Binder variants against a hydrolase from Anaerococcus

Our target was a hydrolase from Anaerococcus, possibly a single domain of it: MKYKIIIFDMDGLMLDTEKFYYESWFKFSKDYDFVYSNEKRKLLAGMNGPTIRNIIAKELGSEQKAKELRENLENYRREYFLNFKGDLKKEGLINLLDYLKENEIDAVVASSSSREKISYLLKNQNIDRYFKFVVSGHEVENGKPDPDIFIEALNQAGYKKEEALILEDSYNGYKAAKASGMDYIIIHDSSFEKDFDADCEASNLNEVINIIGE

The starting minibinder, our first baseline, was: SKKSKAESDWNPDGGDDFDNDEKAEKLDEGGDKEYVAANEELIDLWMELIRILAKEEQPGLSAEELAALKKEYAEVLVRMNAVKDRLPELLQ

Folding the sequences together gives this model.
Amino acid sequence: MKYKIIIFDMDGLMLDTEKFYYESWFKFSKDYDFVYSNEKRKLLAGMNGPTIRNIIAKELGSEQKAKELRENLENYRREYFLNFKGDLKKEGLINLLDYLKENEIDAVVASSSSREKISYLLKNQNIDRYFKFVVSGHEVENGKPDPDIFIEALNQAGYKKEEALILEDSYNGYKAAKASGMDYIIIHDSSFEKDFDADCEASNLNEVINIIGE
Amino acid sequence: SKKSKAESDWNPDGGDDFDNDEKAEKLDEGGDKEYVAANEELIDLWMELIRILAKEEQPGLSAEELAALKKEYAEVLVRMNAVKDRLPELLQ
């Protein structure tokens, strides 16, 4: 087998978390008179939290209201996922993970989330046992689109770059994967309209099995 | 590793960029001229796009008027994306 390790992003690739992040904005629309939409979601993509807060503050005319809105979103989202009892797994994830296990290909997670959040969600979804280790973006010097997180994952695993495949769904993740020098496949989040083109794409995680299966 | 509050860990609306939130906050609070200017430009472009979207929703627009607004939106969006592509470089 060419690949010895598959490096998985988490949000929007393995787990359907981005759909809830989008939907959660509407919980507070009435209270803050902040109109959210898919157009705004696309505009916010690739921005960091402080920039998003400053944009909301300008739209609302109040730094305090923007801070309160973001804190309320954070609390609401956290409580939702900490109490979540359903299935977040994207199409084909279990099939792919079983295939990797059967073929002795290592699986690892490289996610921008904290180690605590990654570990919780993997256990909550009963998939933690598939992964050799996780790398949190909070534990590298530079976040995506910088390749640090993927390079760290490779270094911990001890494989050659040519033996690794990165799976990602986001534009910043795509740029990080390209900069890393490893092979990658982009699987756009099916919950949303496609908003960028990549030079190596698959429709779902089942298709990755065919690509890596010789 | 750093600890995130309301802005980063459970508010990932910018995708995979929330782990840079602390760096962005320090540059913004420190008054880094290039970073502050980029954010001000993004805010201005955001407000322009929102005004265009509001105009698109007004009743009674002709097809020609709507097409002109969509063209204007696309032109502003190109400028916004250029600024967004510069931001990660400023965080280095």
């Amino acid at each position: 087998m060419k690949y010895k390790i598959i490096i998985f992003d988490m949000d929007g690739l393995m787990l359907d978390t981005e759909k809830f992040y989008y939907e959660s904005w509407f919980k507070f629309s009435k209270d803050y008179d902040f109109v959210y939409s898919n157009e705004k979601r696309k505009l916010l993509a690739g921005m960091n939290g402080p920039t998003i807060r400053n944009i909301i503050a300008k739209e609302l005319g109040s730094e305090q209201k923007a801070k309160e809105l973001r804190e309320n979103l954070e609390n609401y989202r956290r409580e939702y996922f900490l109490n979540f009892k359903g299935d977040l797994k994207k199409e084909g994830l279990i099939n792919l993970l079983d295939y990797l296990k059967e073929n002795e290909i290592d699986a690892v997670v490289a996610s921008s989330s904290s180690r605590e959040k990654i570990s919780y969600l993997l256990k909550n979804q009963n998939i933690d046992r598939y992964f050799k280790f996780v790398v949190s973006g909070h534990e590298v010097e530079n976040g995506k689109p910088d390749p640090d997180i993927f390079i760290e994952a490779l270094n911990q695993a001890g494989y050659k770059k040519e033996e690794a495949l990165i799976l990602e769904d986001s534009y910043n993740g795509y740029k990080a994967a390209k900069a890393s020098g490893m092979d990658y496949i982009i699987i756009h989040d099916s919950s949303f309209e496609k908003d960028f083109d990549a030079d190596c794409e698959a429709s779902n995680l089942n298709e990755v099995i065919n690509i890596i299966g010789e | 590793s750093k600890k995130s509050k309301a802005e980063s860990d459970w508010n990932p609306d910018g995708g995979d960029d929330f782990d840079n939130d602390e760096k962005a906050e320090k540059l913004d609070e420190g008054g880094d001229k290039e970073y502050v200017a980029a954010n001000e430009e993004l805010i201005d472009l955001w407000m322009e796009l929102i005004r265009i979207l509001a105009k698109e929703e007004q009743p009674g627009l002709s097809a020609e008027e709507l097409a002109a607004l969509k063209k204007e939106y696309a032109e502003v969006l190109v400028r916004m994306n250029a600024v967004k592509d510069r931001l990660p470089e400023l965080l280095q």

Nothing here was measured in a lab; every structure and every outcome was a computed prediction.

1. We begin with L42K and I43L, both in the binder's third helix. Leu42 had rested on the target's Met47, and Ile43 on its Asn54, Ile55 and Lys58. As a result of the pair, predicted affinity fell sharply. The variant could not be placed reliably, so we have no new contacts to inspect. A charge in a greasy contact may have been costly, but either substitution could have contributed.

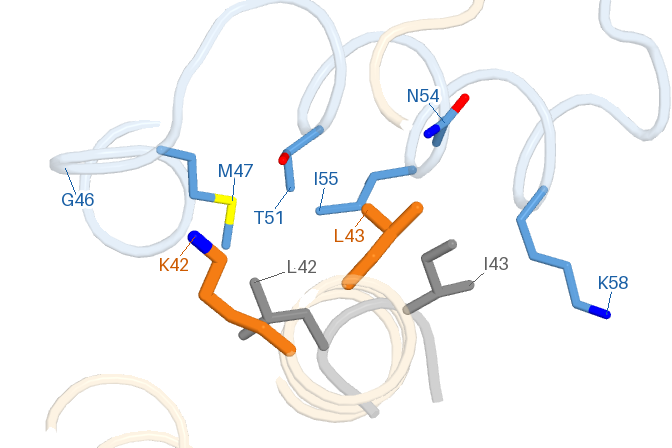
L42K and I43L laid onto the earlier pose near target Met47, Asn54, Ile55 and Lys58, with old side chains gray, new ones orange and target residues blue. Here and below, any dashes link polar atoms that lie close in one sampled model; the discussion ignores those that don't recur across predictions.

2. Q92Y changed the binder's last residue, which had only grazed target Asn142 and Asp146. Against the baseline, this variant lost heavily on predicted affinity. Tyr92 lay against target Gly46, the binder shifted, and its Asp9 and Asn11 gave up hydrogen bonds to the target. The ring may have favored a position that suited their loop poorly.

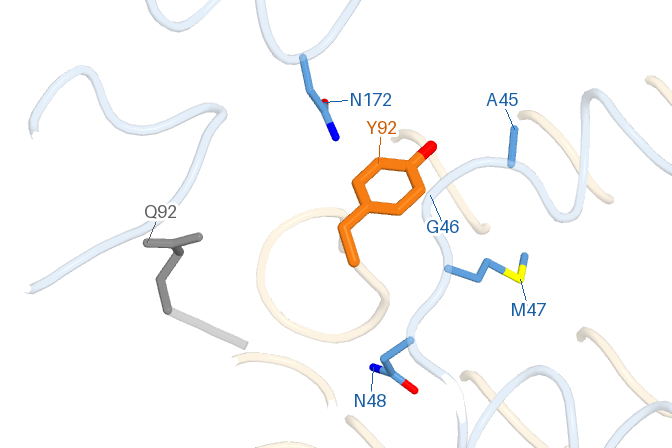
Q92Y near target Gly46 and Asn48, with the old binder laid onto the new pose.

3. E25W, in the second helix, replaced a glutamate that touched target Pro50 and formed a salt bridge with Arg53. With it in place, the target was predicted to be engaged less well than by the baseline. The tryptophan covered target Gly49, Pro50 and Arg53, while binder Asp9 and Trp10 lost contacts. Extra packing apparently could not replace the charge pair.

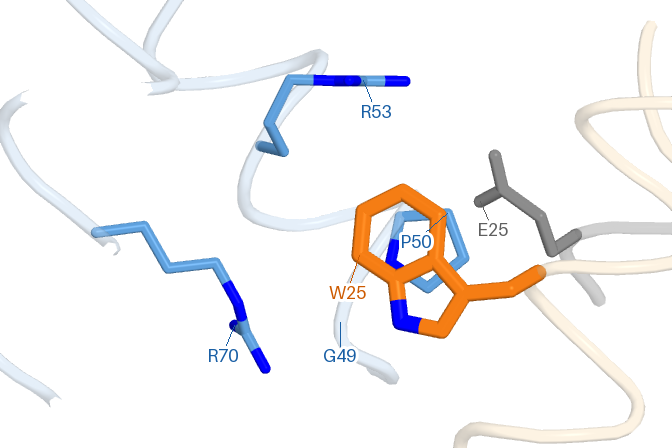
E25W beside target Gly49, Pro50 and Arg53.

4. D16S lay in the loop before the second helix. Asp16 had a salt bridge to target Lys144 and hydrogen bonds to Ser112 and Ser170, and sat near the target's own Asp9 and Glu168. In this variant, predicted recognition was better, and it became the baseline. Ser16 hydrogen-bonded to the backbone of target Met47. Relief from the neighboring negative charges probably outweighed the lost salt bridge.

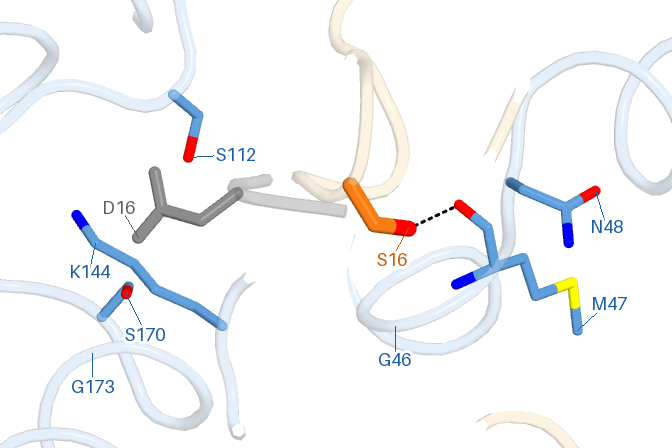
D16S among target Met47, Ser112, Lys144 and Ser170.

5. D28L, in the second helix, replaced an aspartate that just brushed target Asn54. According to the prediction, it made the binder better at holding the target, and it was carried forward. Leu28 scarcely reached target Pro50 and Asn54, so contacts explain little. Removing the aspartate may have mattered more than adding leucine.

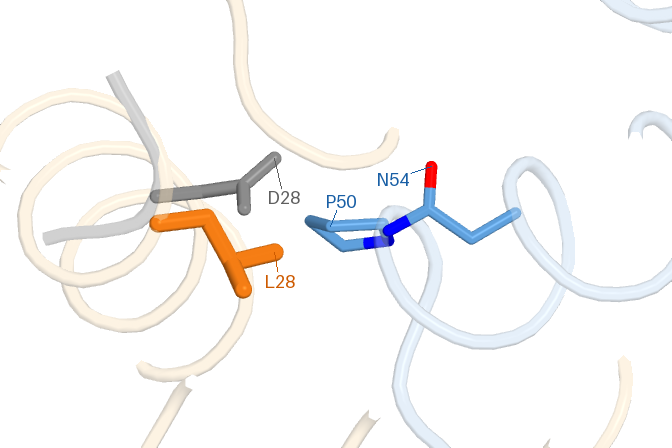
D28L near target Pro50 and Asn54.

6. Back in the loop, D13E lengthened a residue that hydrogen-bonded to target Trp25 and formed salt bridges with Arg70 and Arg77. Computed affinity held, and the baseline stayed. Glu13 kept those interactions and added others, including one with target Ile52, while binder Trp10 and Asn11 lost some packing. Either acid seemed able to serve the arginines.

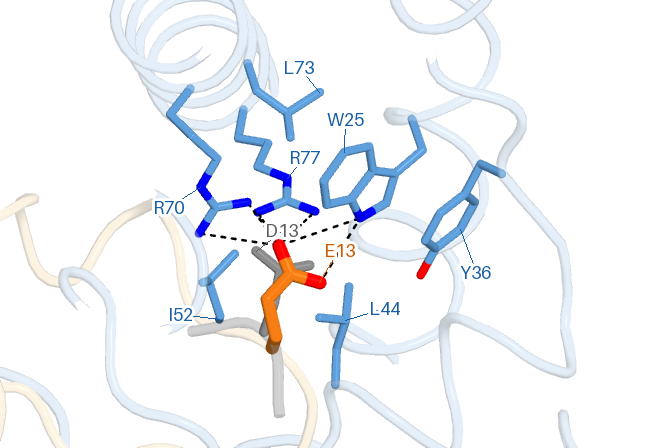
D13E with target Trp25, Ile52, Arg70 and Arg77.

7. F18N removed a ring in the second helix that leaned on target His138. Against the baseline, the variant tied on predicted affinity and was not kept. Asn18 touched the same histidine, suggesting that this contact did not need an aromatic side chain.

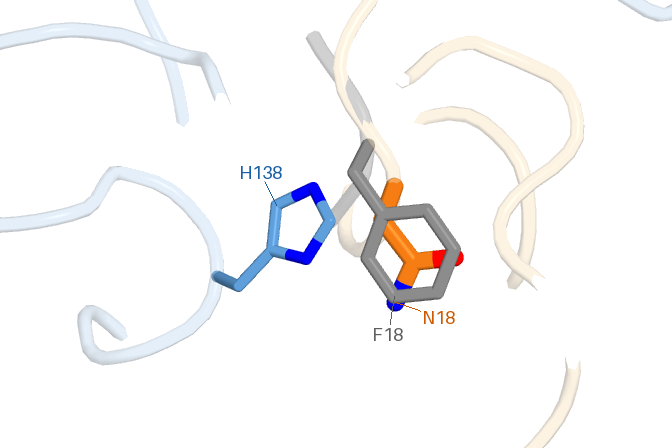
F18N next to target His138.

8. This trial paired E7Q with L42K. Glu7, in the first helix, had no steady partner, while Leu42 touched target Met47. With both in place, modelled engagement was worse than the baseline's. Gln7 grazed target Gly49, and Lys42 met Met47 and Thr51. Both variants containing Lys42 had now fared worse, hinting that charge suited this spot poorly, although neither isolated it.

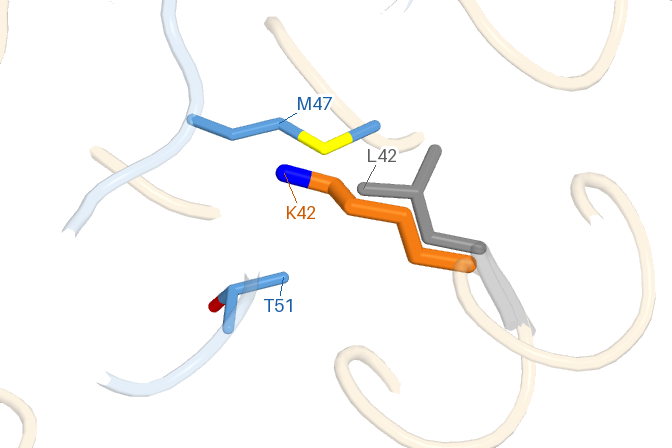
L42K beside target Met47 and Thr51.

9. F18A and D19S changed neighbors in the second helix, both resting against target His138. In this variant, predicted recognition was better, and both substitutions joined the baseline. Ala18 still touched His138, while Ser19 only skimmed target Gly137, Val140 and Glu141. Less bulk, or less negative charge near Glu141, may have helped; we cannot credit either substitution alone.

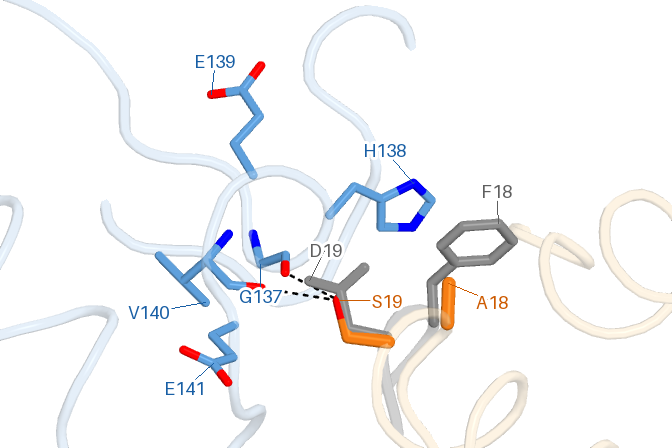
F18A and D19S near target Gly137, His138, Val140 and Glu141.

10. G14E added a side chain where the loop's backbone hydrogen-bonded to that of target Gly46. The prediction was that it made the binder worse at holding the target. The bond disappeared, Glu14 hardly reached target Trp25 and Ile52, and binder Trp10 and Ser16 lost packing. Glycine's small size and flexibility probably allowed the close approach.

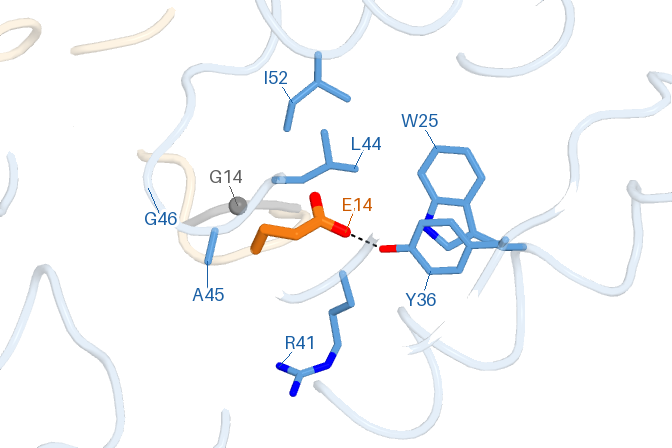
G14E among target Trp25, Gly46 and Ile52.

11. N11D and D13M both lay in that loop. Asn11 had hydrogen-bonded to target Arg70, Glu74 and Arg77, and Asp13 had engaged both arginines and Trp25. As a result of the pair, predicted affinity decreased. Asp11 found no steady partner, Met13 lay on target Trp25 and Ile52 without salt bridges, and binder Asp9 let go of target Ser114. Dismantling this polar network was the likely cost, though each substitution's share is unknown.

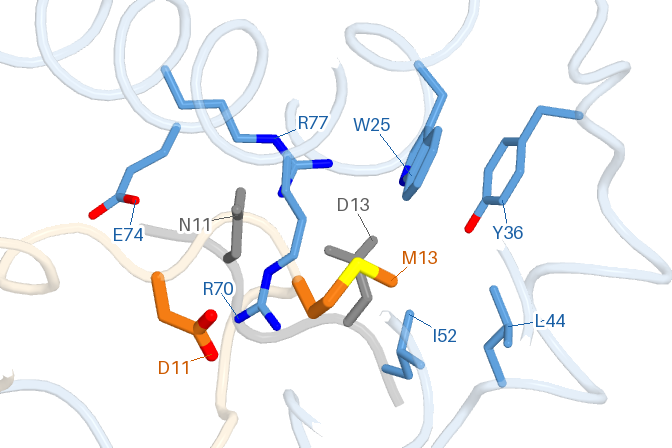
N11D and D13M with target Trp25, Arg70, Glu74 and Arg77.

12. N11S revisited that asparagine, alongside N39E in the third helix, where Asn39 hydrogen-bonded to target Thr51. The variant drew level with the baseline on computed affinity and was set aside. Ser11 bonded only to target Glu74, whereas Glu39 bonded to Thr51 and Asn54. The loop also traded its backbone bond to target Gly46 for bonds to Met47, so gains may have balanced losses.

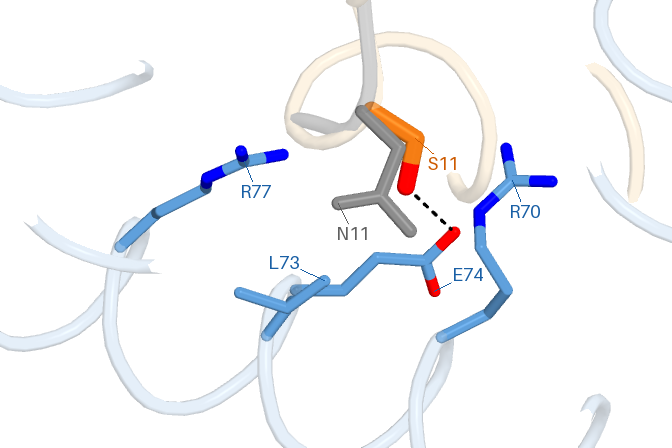
N11S beside target Arg70, Glu74 and Arg77.

13. K5T changed a first-helix lysine with no steady target contact. With it in place, the target was predicted to be engaged about as well as before, so the baseline stood. Thr5 had no steady partner either, which probably explains the indifference, despite some contact changes elsewhere.

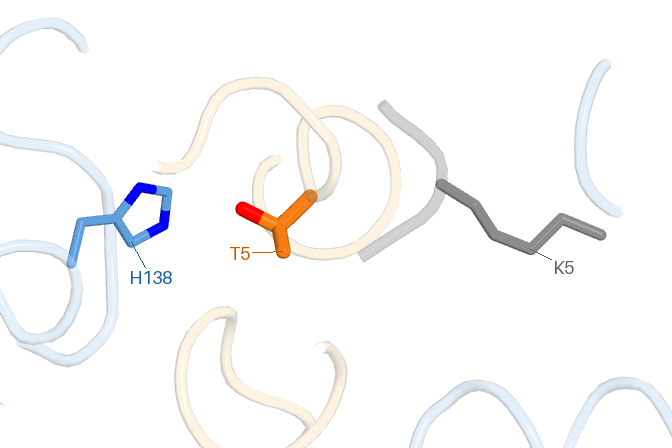
K5T and target His138, with the old binder laid onto the new pose.

14. S8W put a large ring in the loop, where serine had lightly touched target Glu74. Predicted recognition was intact but no better, and the baseline kept serine. Trp8 made no lasting contact, so its bulk apparently went unused.

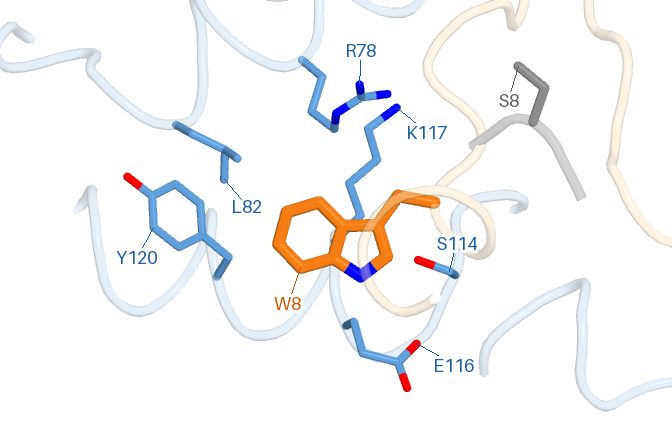
S8W with target Arg78, Leu82, Lys117 and Tyr120, the old binder laid onto the new pose.

15. D17S came with W46T. Asp17, in the loop, touched target Ser112. Trp46, in the third helix, nestled among target Phe34, Lys40, Leu43, Leu44 and Ile55 and hydrogen-bonded to Glu59. According to the prediction, the binder was no better or worse at holding the target, and neither was kept. Ser17 grazed target Ser112 and Gly143, and Thr46 touched Met47 and Ile55. New packing by binder Trp10, Ile50 and Lys84 may have compensated, but the contacts do not fully explain this tolerance.

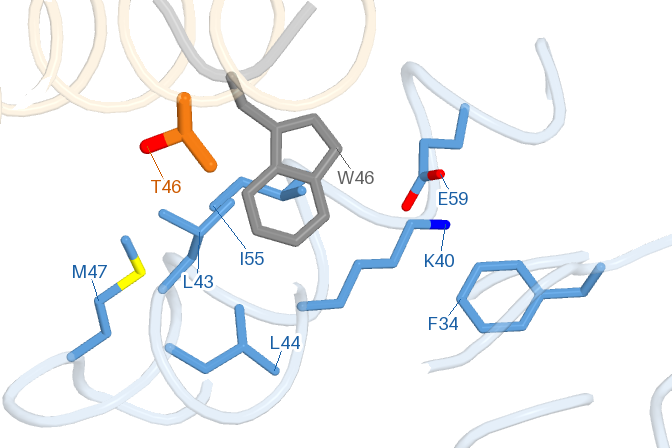
W46T among target Phe34, Leu43, Leu44, Met47 and Ile55.

16. D17N and L28G changed the aspartate against target Ser112 and the leucine at the edge of Pro50 and Asn54. Predicted affinity held, leaving the baseline unchanged. Asn17 hydrogen-bonded to the backbone of target Lys144, Gly28 had no steady contact, and binder Lys3 and Ser4 reached target His138. Leucine therefore looked dispensable, unless those new contacts masked its loss.

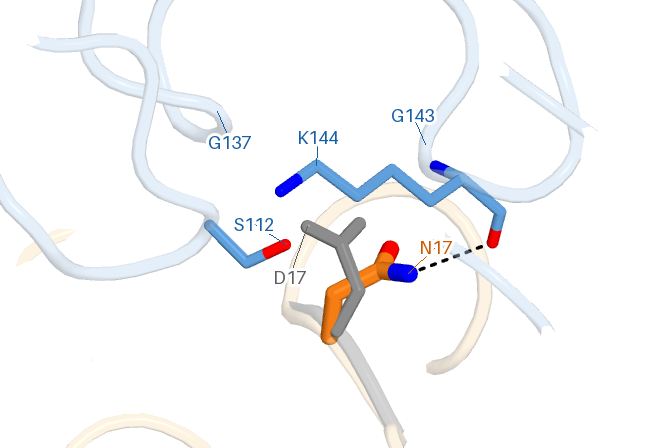
D17N near target Ser112, Gly143 and Lys144.

The best design was thus the one from trial 9, carrying D16S, F18A, D19S and D28L, and it was predicted to bind far better than the start: SKKSKAESDWNPDGGSDASNDEKAEKLLEGGDKEYVAANEELIDLWMELIRILAKEEQPGLSAEELAALKKEYAEVLVRMNAVKDRLPELLQ

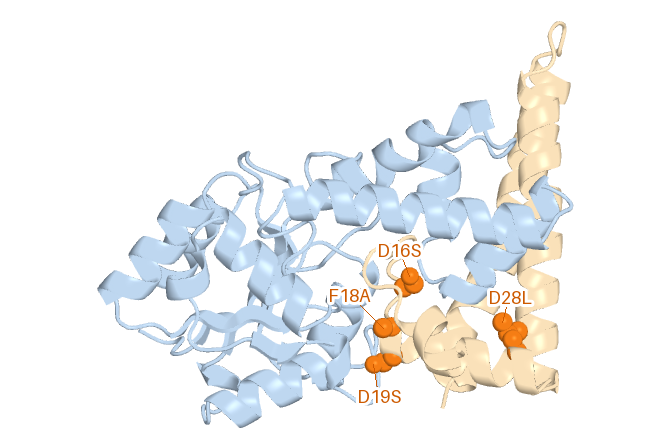
The whole final complex, with the target pale blue, the binder pale orange and the side chains at D16S, F18A, D19S and D28L as orange spheres.

So what did this target want? The predictions favored a closely fitted binder loop: Asp9 bonded to target Ser114, a large Trp10 against Arg78 and Phe81, a neutral hydrogen-bonding residue at 11, an acid at 13 for target Arg70 and Arg77, and glycine at 14. On the helices, they favored Glu25 opposite target Arg53, and keeping the nonpolar pair at 42 and 43. Binder Trp46 covered a hydrophobic patch, though threonine was tolerated there alongside D17S.

Every predicted gain included removing an aspartate, with serine favored at 16, small residues at 18 and 19 together, and an uncharged residue at 28. The things to avoid, by these predictions, were an acid facing the target's Asp9 and Glu168, glutamate at 14, disrupting 11 and 13 together, tryptophan at 25, tyrosine at 92 and, less certainly, lysine at 42.